# Designing a minibinder for a Ceratobasidium RlpA-like protein

The target is an RlpA-like protein double-psi beta-barrel domain-containing protein from Ceratobasidium.

Target sequence: MFSKVFAVATALVGAGSMLTGAAALPANITESAIAARAIDPAGTHTGQLTYFEIGLGACGWWNRNDEWVAAISHELYDNYPGYAGGNPNNNPVCGRTASITYGGKTITVGIVDRCEGCALWDVDLSPSAFQQFAPLASGRLYGATWHFN

Starting binder: VSNFDFDKFVESMDIEFKGEGVEVDVILKKPLTDDNILDLIKSVKEWIAINYPKYKGKPARVEEIKGNRLTFVLR

Structure prediction before any mutation:
Amino acid sequence: MFSKVFAVATALVGAGSMLTGAAALPANITESAIAARAIDPAGTHTGQLTYFEIGLGACGWWNRNDEWVAAISHELYDNYPGYAGGNPNNNPVCGRTASITYGGKTITVGIVDRCEGCALWDVDLSPSAFQQFAPLASGRLYGATWHFN
Amino acid sequence: VSNFDFDKFVESMDIEFKGEGVEVDVILKKPLTDDNILDLIKSVKEWIAINYPKYKGKPARVEEIKGNRLTFVLR
Repeated sequence: MFSKVFAVATALVGAGSMLTGAAALPANITESAIAARAIDPAGTHTGQLTYFEIGLGACGWWNRNDEWVAAISHELYDNYPGYAGGNPNNNPVCGRTASITYGGKTITVGIVDRCEGCALWDVDLSPSAFQQFAPLASGRLYGATWHFN
Repeated sequence: VSNFDFDKFVESMDIEFKGEGVEVDVILKKPLTDDNILDLIKSVKEWIAINYPKYKGKPARVEEIKGNRLTFVLR
């Protein structure tokens, strides 16, 4: 009747003595530093709305569930024009606002966080912001439009 | 520690740890109010933070609510 399944998917951490095994432990990985491309934030976007329990965001602020704030996708955040990487708090997107429209209603939210699991143009809202459009039991809203201000 | 009444509301719950994140699938005995949804999520986050400190502080995003199934993820 009750099924509690704990599947542990653990990344292997090489903790053993690495005195041998030359090819199995690469000493350094050189990656193309310029593989990233900036994503143009301009214009009107269409995406899905979800919500999350607010806490400490990628912009380095503590926000509350009763504030109208949002997280944008990791792809948009990480490739936002002028973001150099490193400290996530230093993204130019932090503190911008966006106007979101769903069902003929428009609200303004502040961008404070990064959503790892969101598609490019999806927006993850504070619960209070989401509640402006629908009950939390709706879970996910489709076909919202939005733009940065 | 949250005092959400799991016996009253939850039929089953599966927690999957997926490297950087956690996926939580909940089967409900009865519908939740908005406040109950947030209380459930907070309680599960607190339990995860205590037992698996690697995931402490990760926000919980509601992925889907369909019928009696609630899915949320810690990113």

All structures and outcomes here are computed predictions, not laboratory measurements.

## I15->M + K42->I

Problem: The binder's I15, in its first strand, makes no lasting target contact, while its K42, in the first helix, rests against target E53. What do I15->M + K42->I do?

Solution: Predicted binding is stronger, and this becomes the best design so far. M15 stays off the interface and I42 still touches E53. The binder shifts: its I41 reaches E53, and its K45 and G57 hydrogen-bond to the backbone of target I54 and L56. Isoleucine may seat the helix better, though neither mutation is tested alone.

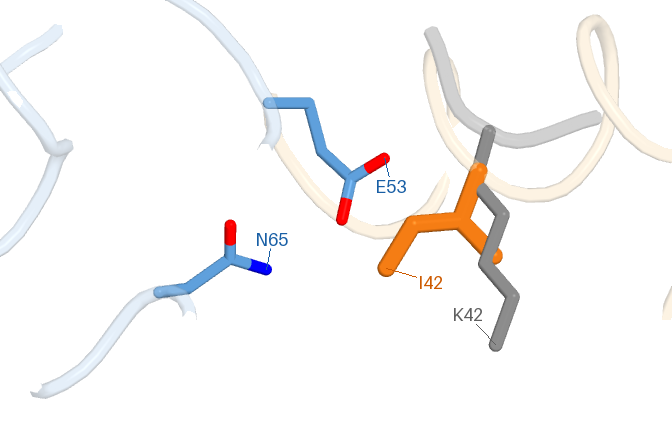
K42->I near target E53 and N65, with the old side chain gray, the new one orange and target residues blue. Here and below, any dashes link polar atoms that lie close in one sampled model; a bond that most other predictions lack is treated as absent in the text.

## I37->F + I42->R

Problem: In the same helix, I37 contacts target L136 and A137, and I42 contacts target E53. How does I37->F + I42->R fare?

Solution: The pair is predicted to be severely damaging, leaving no reliable placement of the binder. Phenylalanine may crowd the hydrophobic patch, or arginine may unsettle the helix.

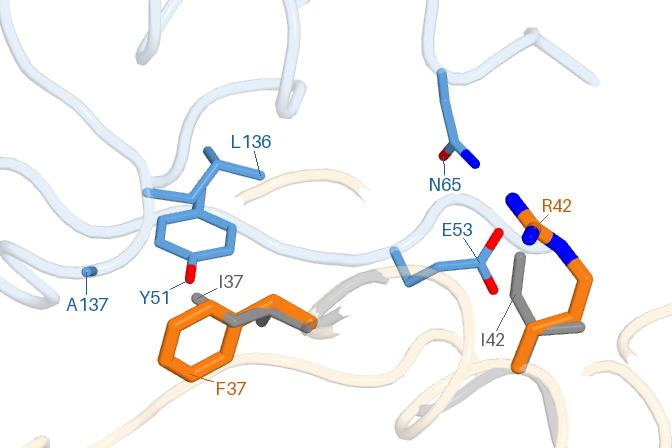
I37->F + I42->R overlaid on the earlier pose, near target E53, L136 and A137.

## D34->K + A60->E

Problem: Loop residue D34 hydrogen-bonds to target Q131 and the L136 backbone, and touches P135. In the binder's third strand, A60 pairs backbones with target E53. What follows from D34->K + A60->E?

Solution: Predicted binding is much weaker, and the pose is uncertain. Lysine cannot accept hydrogen bonds as aspartate does, and glutamate might repel E53.

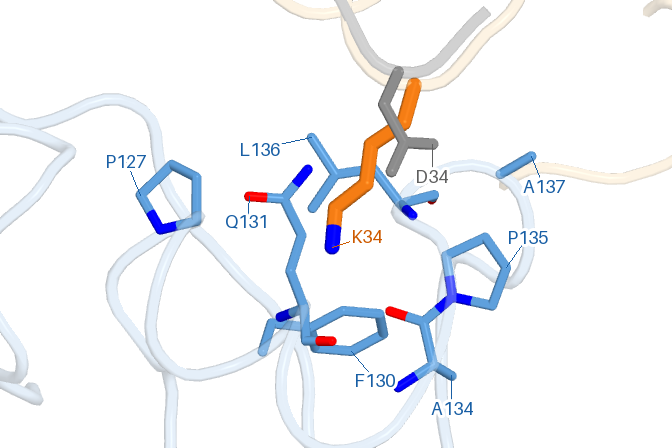
D34->K overlaid on the earlier pose, near target Q131, P135 and L136.

## D34->N + I37->L

Problem: D34->N + I37->L alters two neighbors of target L136, removing a charge and moving a branch. Does the fit change?

Solution: The design comes out far behind in the prediction, with no dependable pose. Despite the similar sizes, the charge at 34, the shape at 37 or both seem to matter.

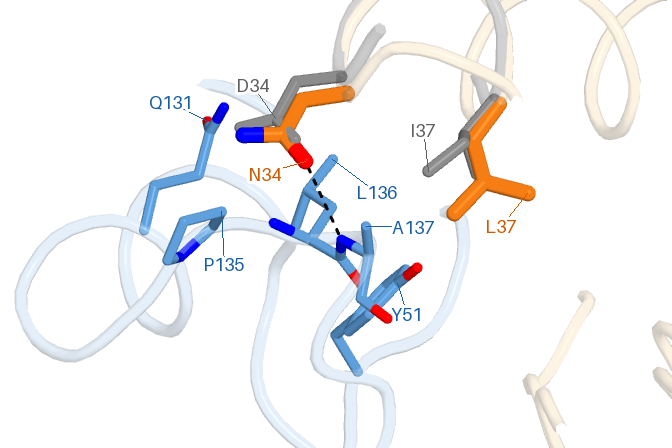
D34->N + I37->L near target Q131, L136 and A137.

## A60->G + I65->V

Problem: A60 pairs with the backbone of target E53, and I65, further along the strand, touches target A137 and G139. What does A60->G + I65->V bring?

Solution: It is predicted to bind more tightly and becomes the best design so far. Both positions keep their contacts. Binder I37 gains target Y51, and binder R61 gains F52 while losing a hydrogen bond to T50. Less bulk may let the strand settle closer.

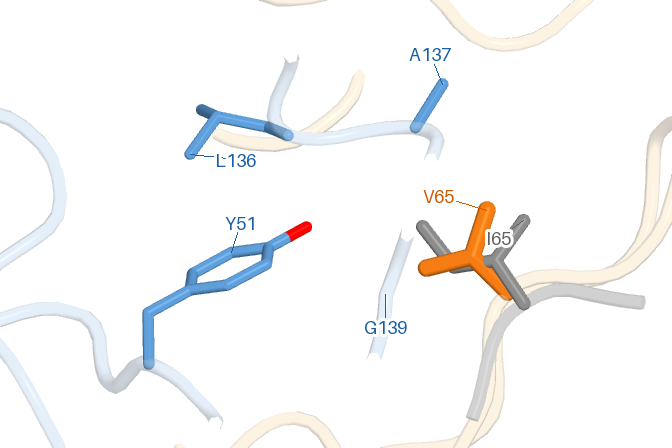
I65->V near target A137 and G139.

## D14->N + R61->S

Problem: D14, in the first strand, has no stable target contact. R61, in the third, touches target F52 and C115, forms salt bridges with D113 and D124, and hydrogen-bonds to the R114 backbone. What about D14->N + R61->S?

Solution: The design is inferior by the score. N14 stays off the interface, S61 only hydrogen-bonds to D124, and binder R75 leaves target E116. A new bond from binder D34 to the target's A137 backbone apparently cannot make up for the lost salt bridges.

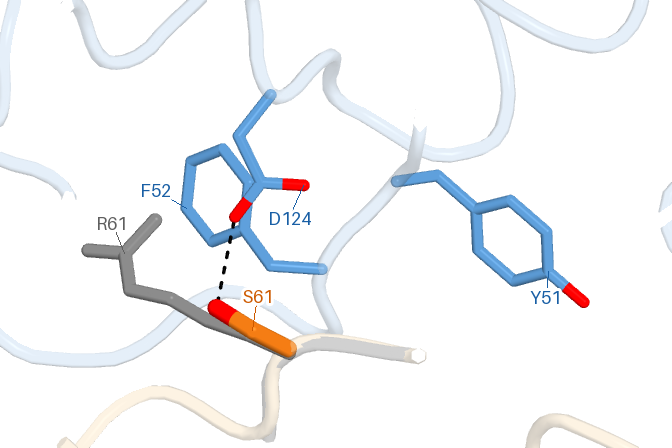
R61->S near target F52 and D124, with the old binder overlaid on the new pose.

## E63->K + V65->I

Problem: Strand residue E63 holds target R140 through a salt bridge and a backbone hydrogen bond, while V65 meets target A137 and G139. Where does E63->K + V65->I lead?

Solution: Predicted binding is weaker. The salt bridge disappears, but the other contacts persist. Either the reversed charge or the extra bulk could be responsible.

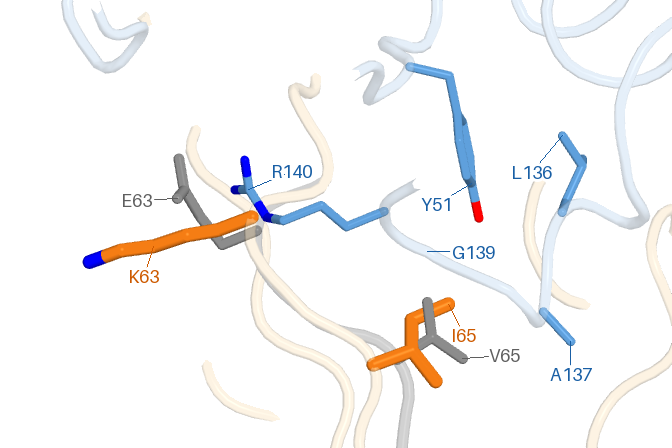
E63->K + V65->I near target A137, G139 and R140.

## I37->A + R61->H

Problem: I37 now touches target Y51, L136 and A137, and R61 bridges target D113 and D124. How does I37->A + R61->H compare?

Solution: It is predicted to bind far more weakly. A37 reaches only L136, which binder D34 and L38 no longer lean against. H61 keeps F52 and a hydrogen bond to D124, but neither salt bridge. Both replacements are probably too short.

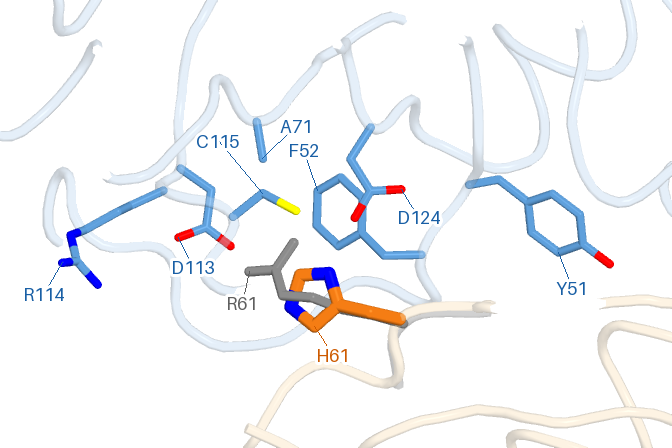
R61->H near target F52, D113 and D124.

## K45->R + R61->F

Problem: Helix residue K45 forms a salt bridge with target E53 and bonds to the I54 backbone. R61 lies beside target F52 and two aspartates. What is the effect of K45->R + R61->F?

Solution: The design is far inferior by the score, and the model cannot place it reliably. Position 45 stays positive, so the likelier cause is phenylalanine, which offers the aspartates no charge.

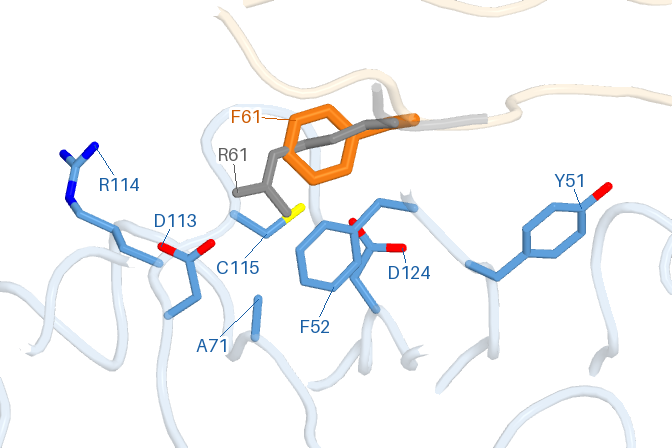
R61->F near target F52, D113 and D124.

## E63->K

Problem: E63 has both a salt bridge and a backbone bond to target R140. What does E63->K do alone?

Solution: It is predicted to be advantageous, giving a new best design so far. The backbone bond stays, the salt bridge goes, and binder D34 gains a hydrogen bond to the target's A137 backbone. These contacts do not readily explain the gain. The result does point to V65->I as the liability in the earlier pair.

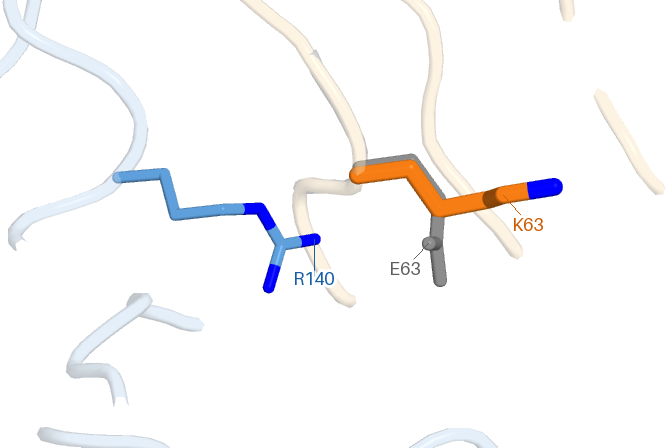
E63->K beside target R140.

## G60->D + V65->Q

Problem: G60 pairs with the backbone of target E53, and V65 sits against target A137 and G139. How does the strand respond to G60->D + V65->Q?

Solution: Predicted binding is far weaker, without a trustworthy pose. Aspartate may repel E53, and glutamine may be too long and polar for valine's spot.

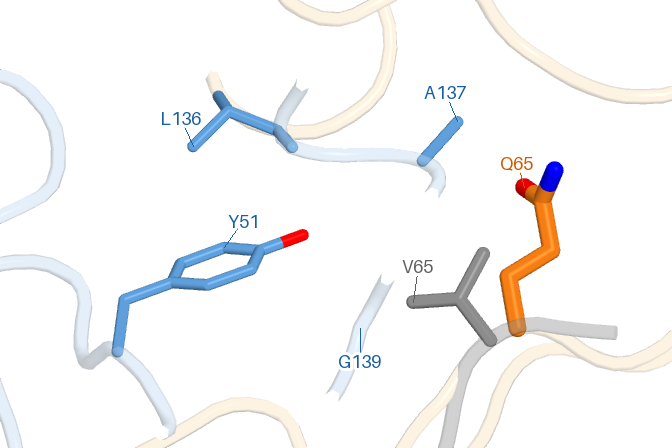
V65->Q overlaid on the earlier pose, near target A137 and G139.

## I37->N + K58->L

Problem: I37 contacts target Y51, L136 and A137, whereas loop residue K58 only grazes target G55. What comes of I37->N + K58->L?

Solution: The design falls far behind in the prediction and has no settled placement. A polar amide on the hydrophobic patch is the likelier cause, though K58->L may contribute.

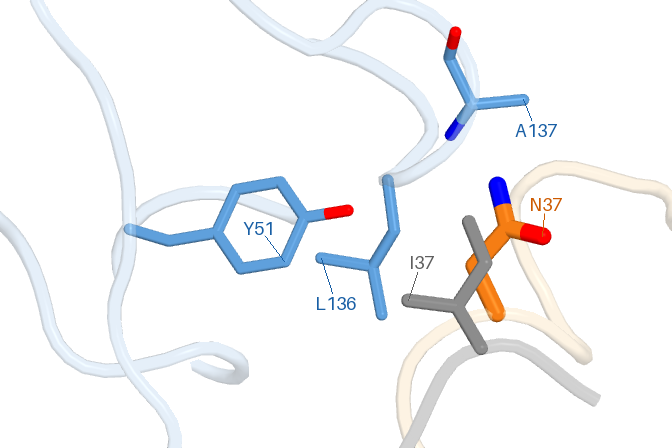
I37->N overlaid on the earlier pose, near target Y51, L136 and A137.

## P59->I + R61->Q

Problem: P59, just before the third strand, touches target F52 and G55, and R61 engages target D113 and D124. What happens with P59->I + R61->Q?

Solution: The mutations are predicted to be highly damaging, and the pose becomes unreliable. Glutamine cannot form salt bridges, and losing proline may loosen the loop.

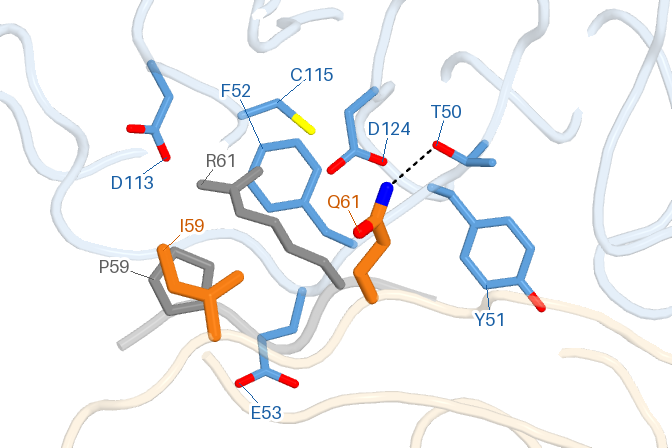
P59->I + R61->Q near target F52, D113 and D124.

## I37->V

Problem: I37->V removes one carbon from the side chain facing target Y51, L136 and A137. Does it matter?

Solution: The design is predicted to bind much more weakly, with no convincing pose. This lone mutation suggests that the patch needs isoleucine's full reach.

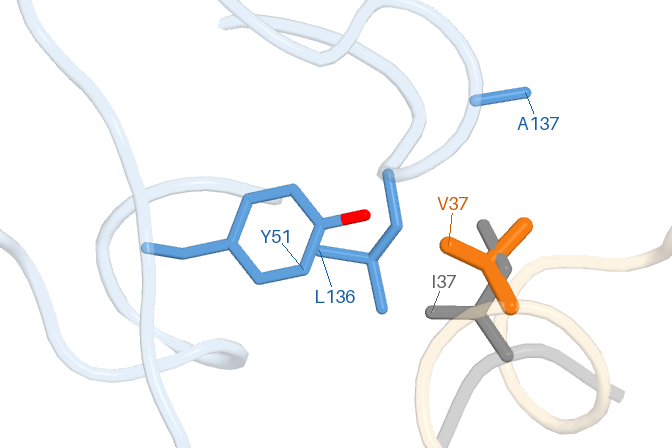
I37->V near target Y51, L136 and A137.

## I37->L + R61->N

Problem: I37->L + R61->N changes both the contact with target Y51, L136 and A137 and the link to target D113 and D124. What is the result?

Solution: It is greatly inferior by the score, and its placement is uncertain. Leucine branches differently and asparagine is short and neutral, so either could be the cause.

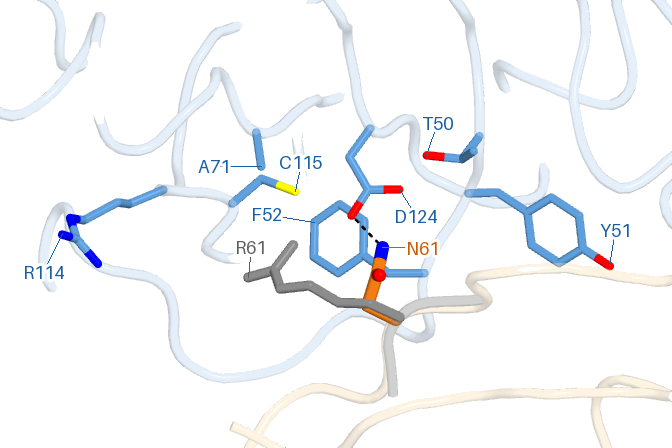
R61->N near target F52, C115 and D124.

## V62->L

Problem: Strand residue V62 pairs backbones with target Y51 and also leans against it. What does V62->L change?

Solution: Predicted binding is much weaker, and no dependable complex emerges. Leucine is longer and less suited to strands, so it may disrupt the pairing.

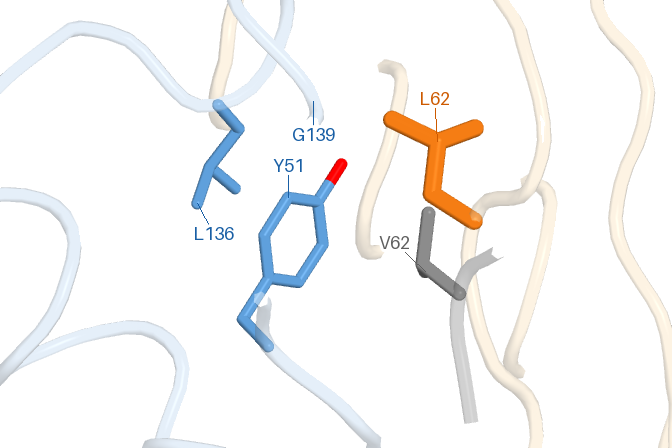
V62->L near target Y51, L136 and G139.

## R75->W

Problem: The binder's last residue, R75, touches target E116 and forms a salt bridge with it. How does R75->W do?

Solution: It is predicted to be tolerated, scoring about the same, and R75 is kept. Tryptophan still touches E116, though binder D34 loses its bond to target A137. The salt bridge seems dispensable, perhaps because surface contact substitutes for it.

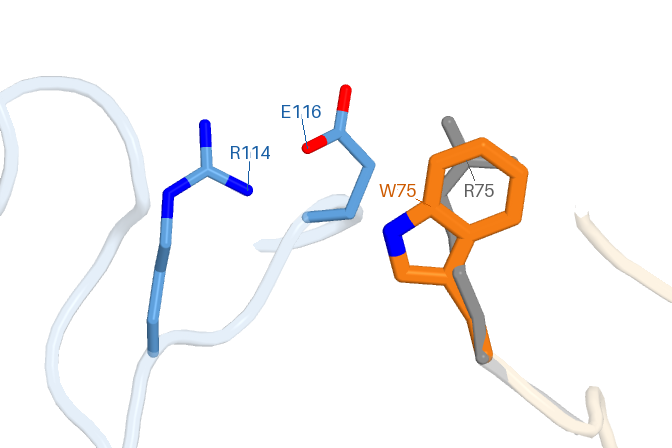
R75->W near target R114 and E116.

## P59->E

Problem: P59 rests against target F52 and G55. What does the loop do with P59->E?

Solution: The design comes out far behind in the prediction. E59 keeps only F52, and the binder shifts, bringing its R61 near the like-charged target R140. Binder D34, K45 and G57 lose hydrogen bonds to target A137, I54 and L56. Proline probably holds the loop in shape.

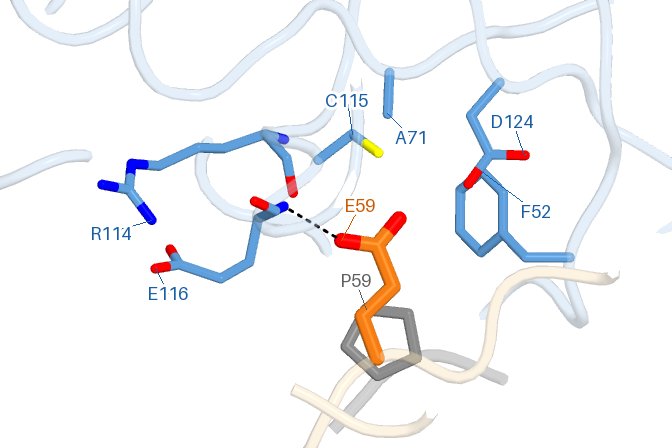
P59->E near target F52, with the old binder overlaid on the new pose.

## R61->T

Problem: R61 spans target F52, D113, R114, C115 and D124. What happens with R61->T alone?

Solution: It is predicted to bind far more weakly. T61 touches target T50 and hydrogen-bonds to D124, but forms no salt bridge. The pose shifts, and binder L38 and I41 leave target E53 while K45 loses its bond to I54. Arginine's reach and charge appear to anchor the whole binder.

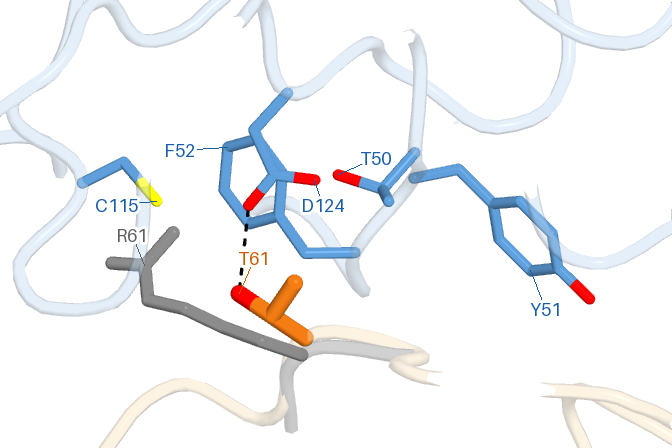
R61->T near target T50 and D124, with the old binder overlaid on the new pose.

## What the target wants from a binder

The best design overall carries I15->M + K42->I + A60->G + E63->K + I65->V. It is far superior to the start by the score, and its interface is modelled with confidence.

Final binder: VSNFDFDKFVESMDMEFKGEGVEVDVILKKPLTDDNILDLIISVKEWIAINYPKYKGKPGRVKEVKGNRLTFVLR

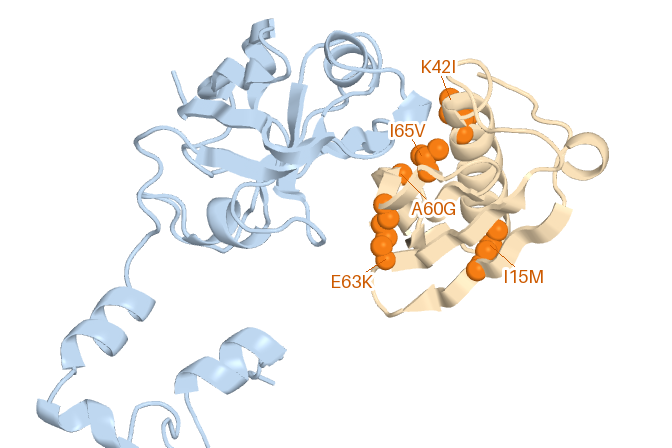
The final complex, with the target pale blue, the binder pale orange and side chains that differ from the start as orange spheres.

The predictions favor a binder strand that pairs with target Y51 and E53, with a small residue at 60 and valine at 62 and 65. They favor arginine at 61, reaching target D113 and D124, and proline at 59 against target F52 and G55.

In and beside the helix, they favor isoleucine at 37 on the target's Y51, L136 and A137 patch, and D34 bonding to target Q131 and the nearby backbone. Binder L38, I41 and I42 flank target E53, while K45 supplies the opposite charge. Evidence for positions 34, 42, 45 and 60 comes only from paired mutations.

Salt bridges at the edge seem optional: lysine is favored over glutamate at 63, and tryptophan is tolerated at 75. The predictions argue against reshaping I37, shortening or neutralizing R61, replacing P59, enlarging V62 or V65, and probably placing an acid at 60.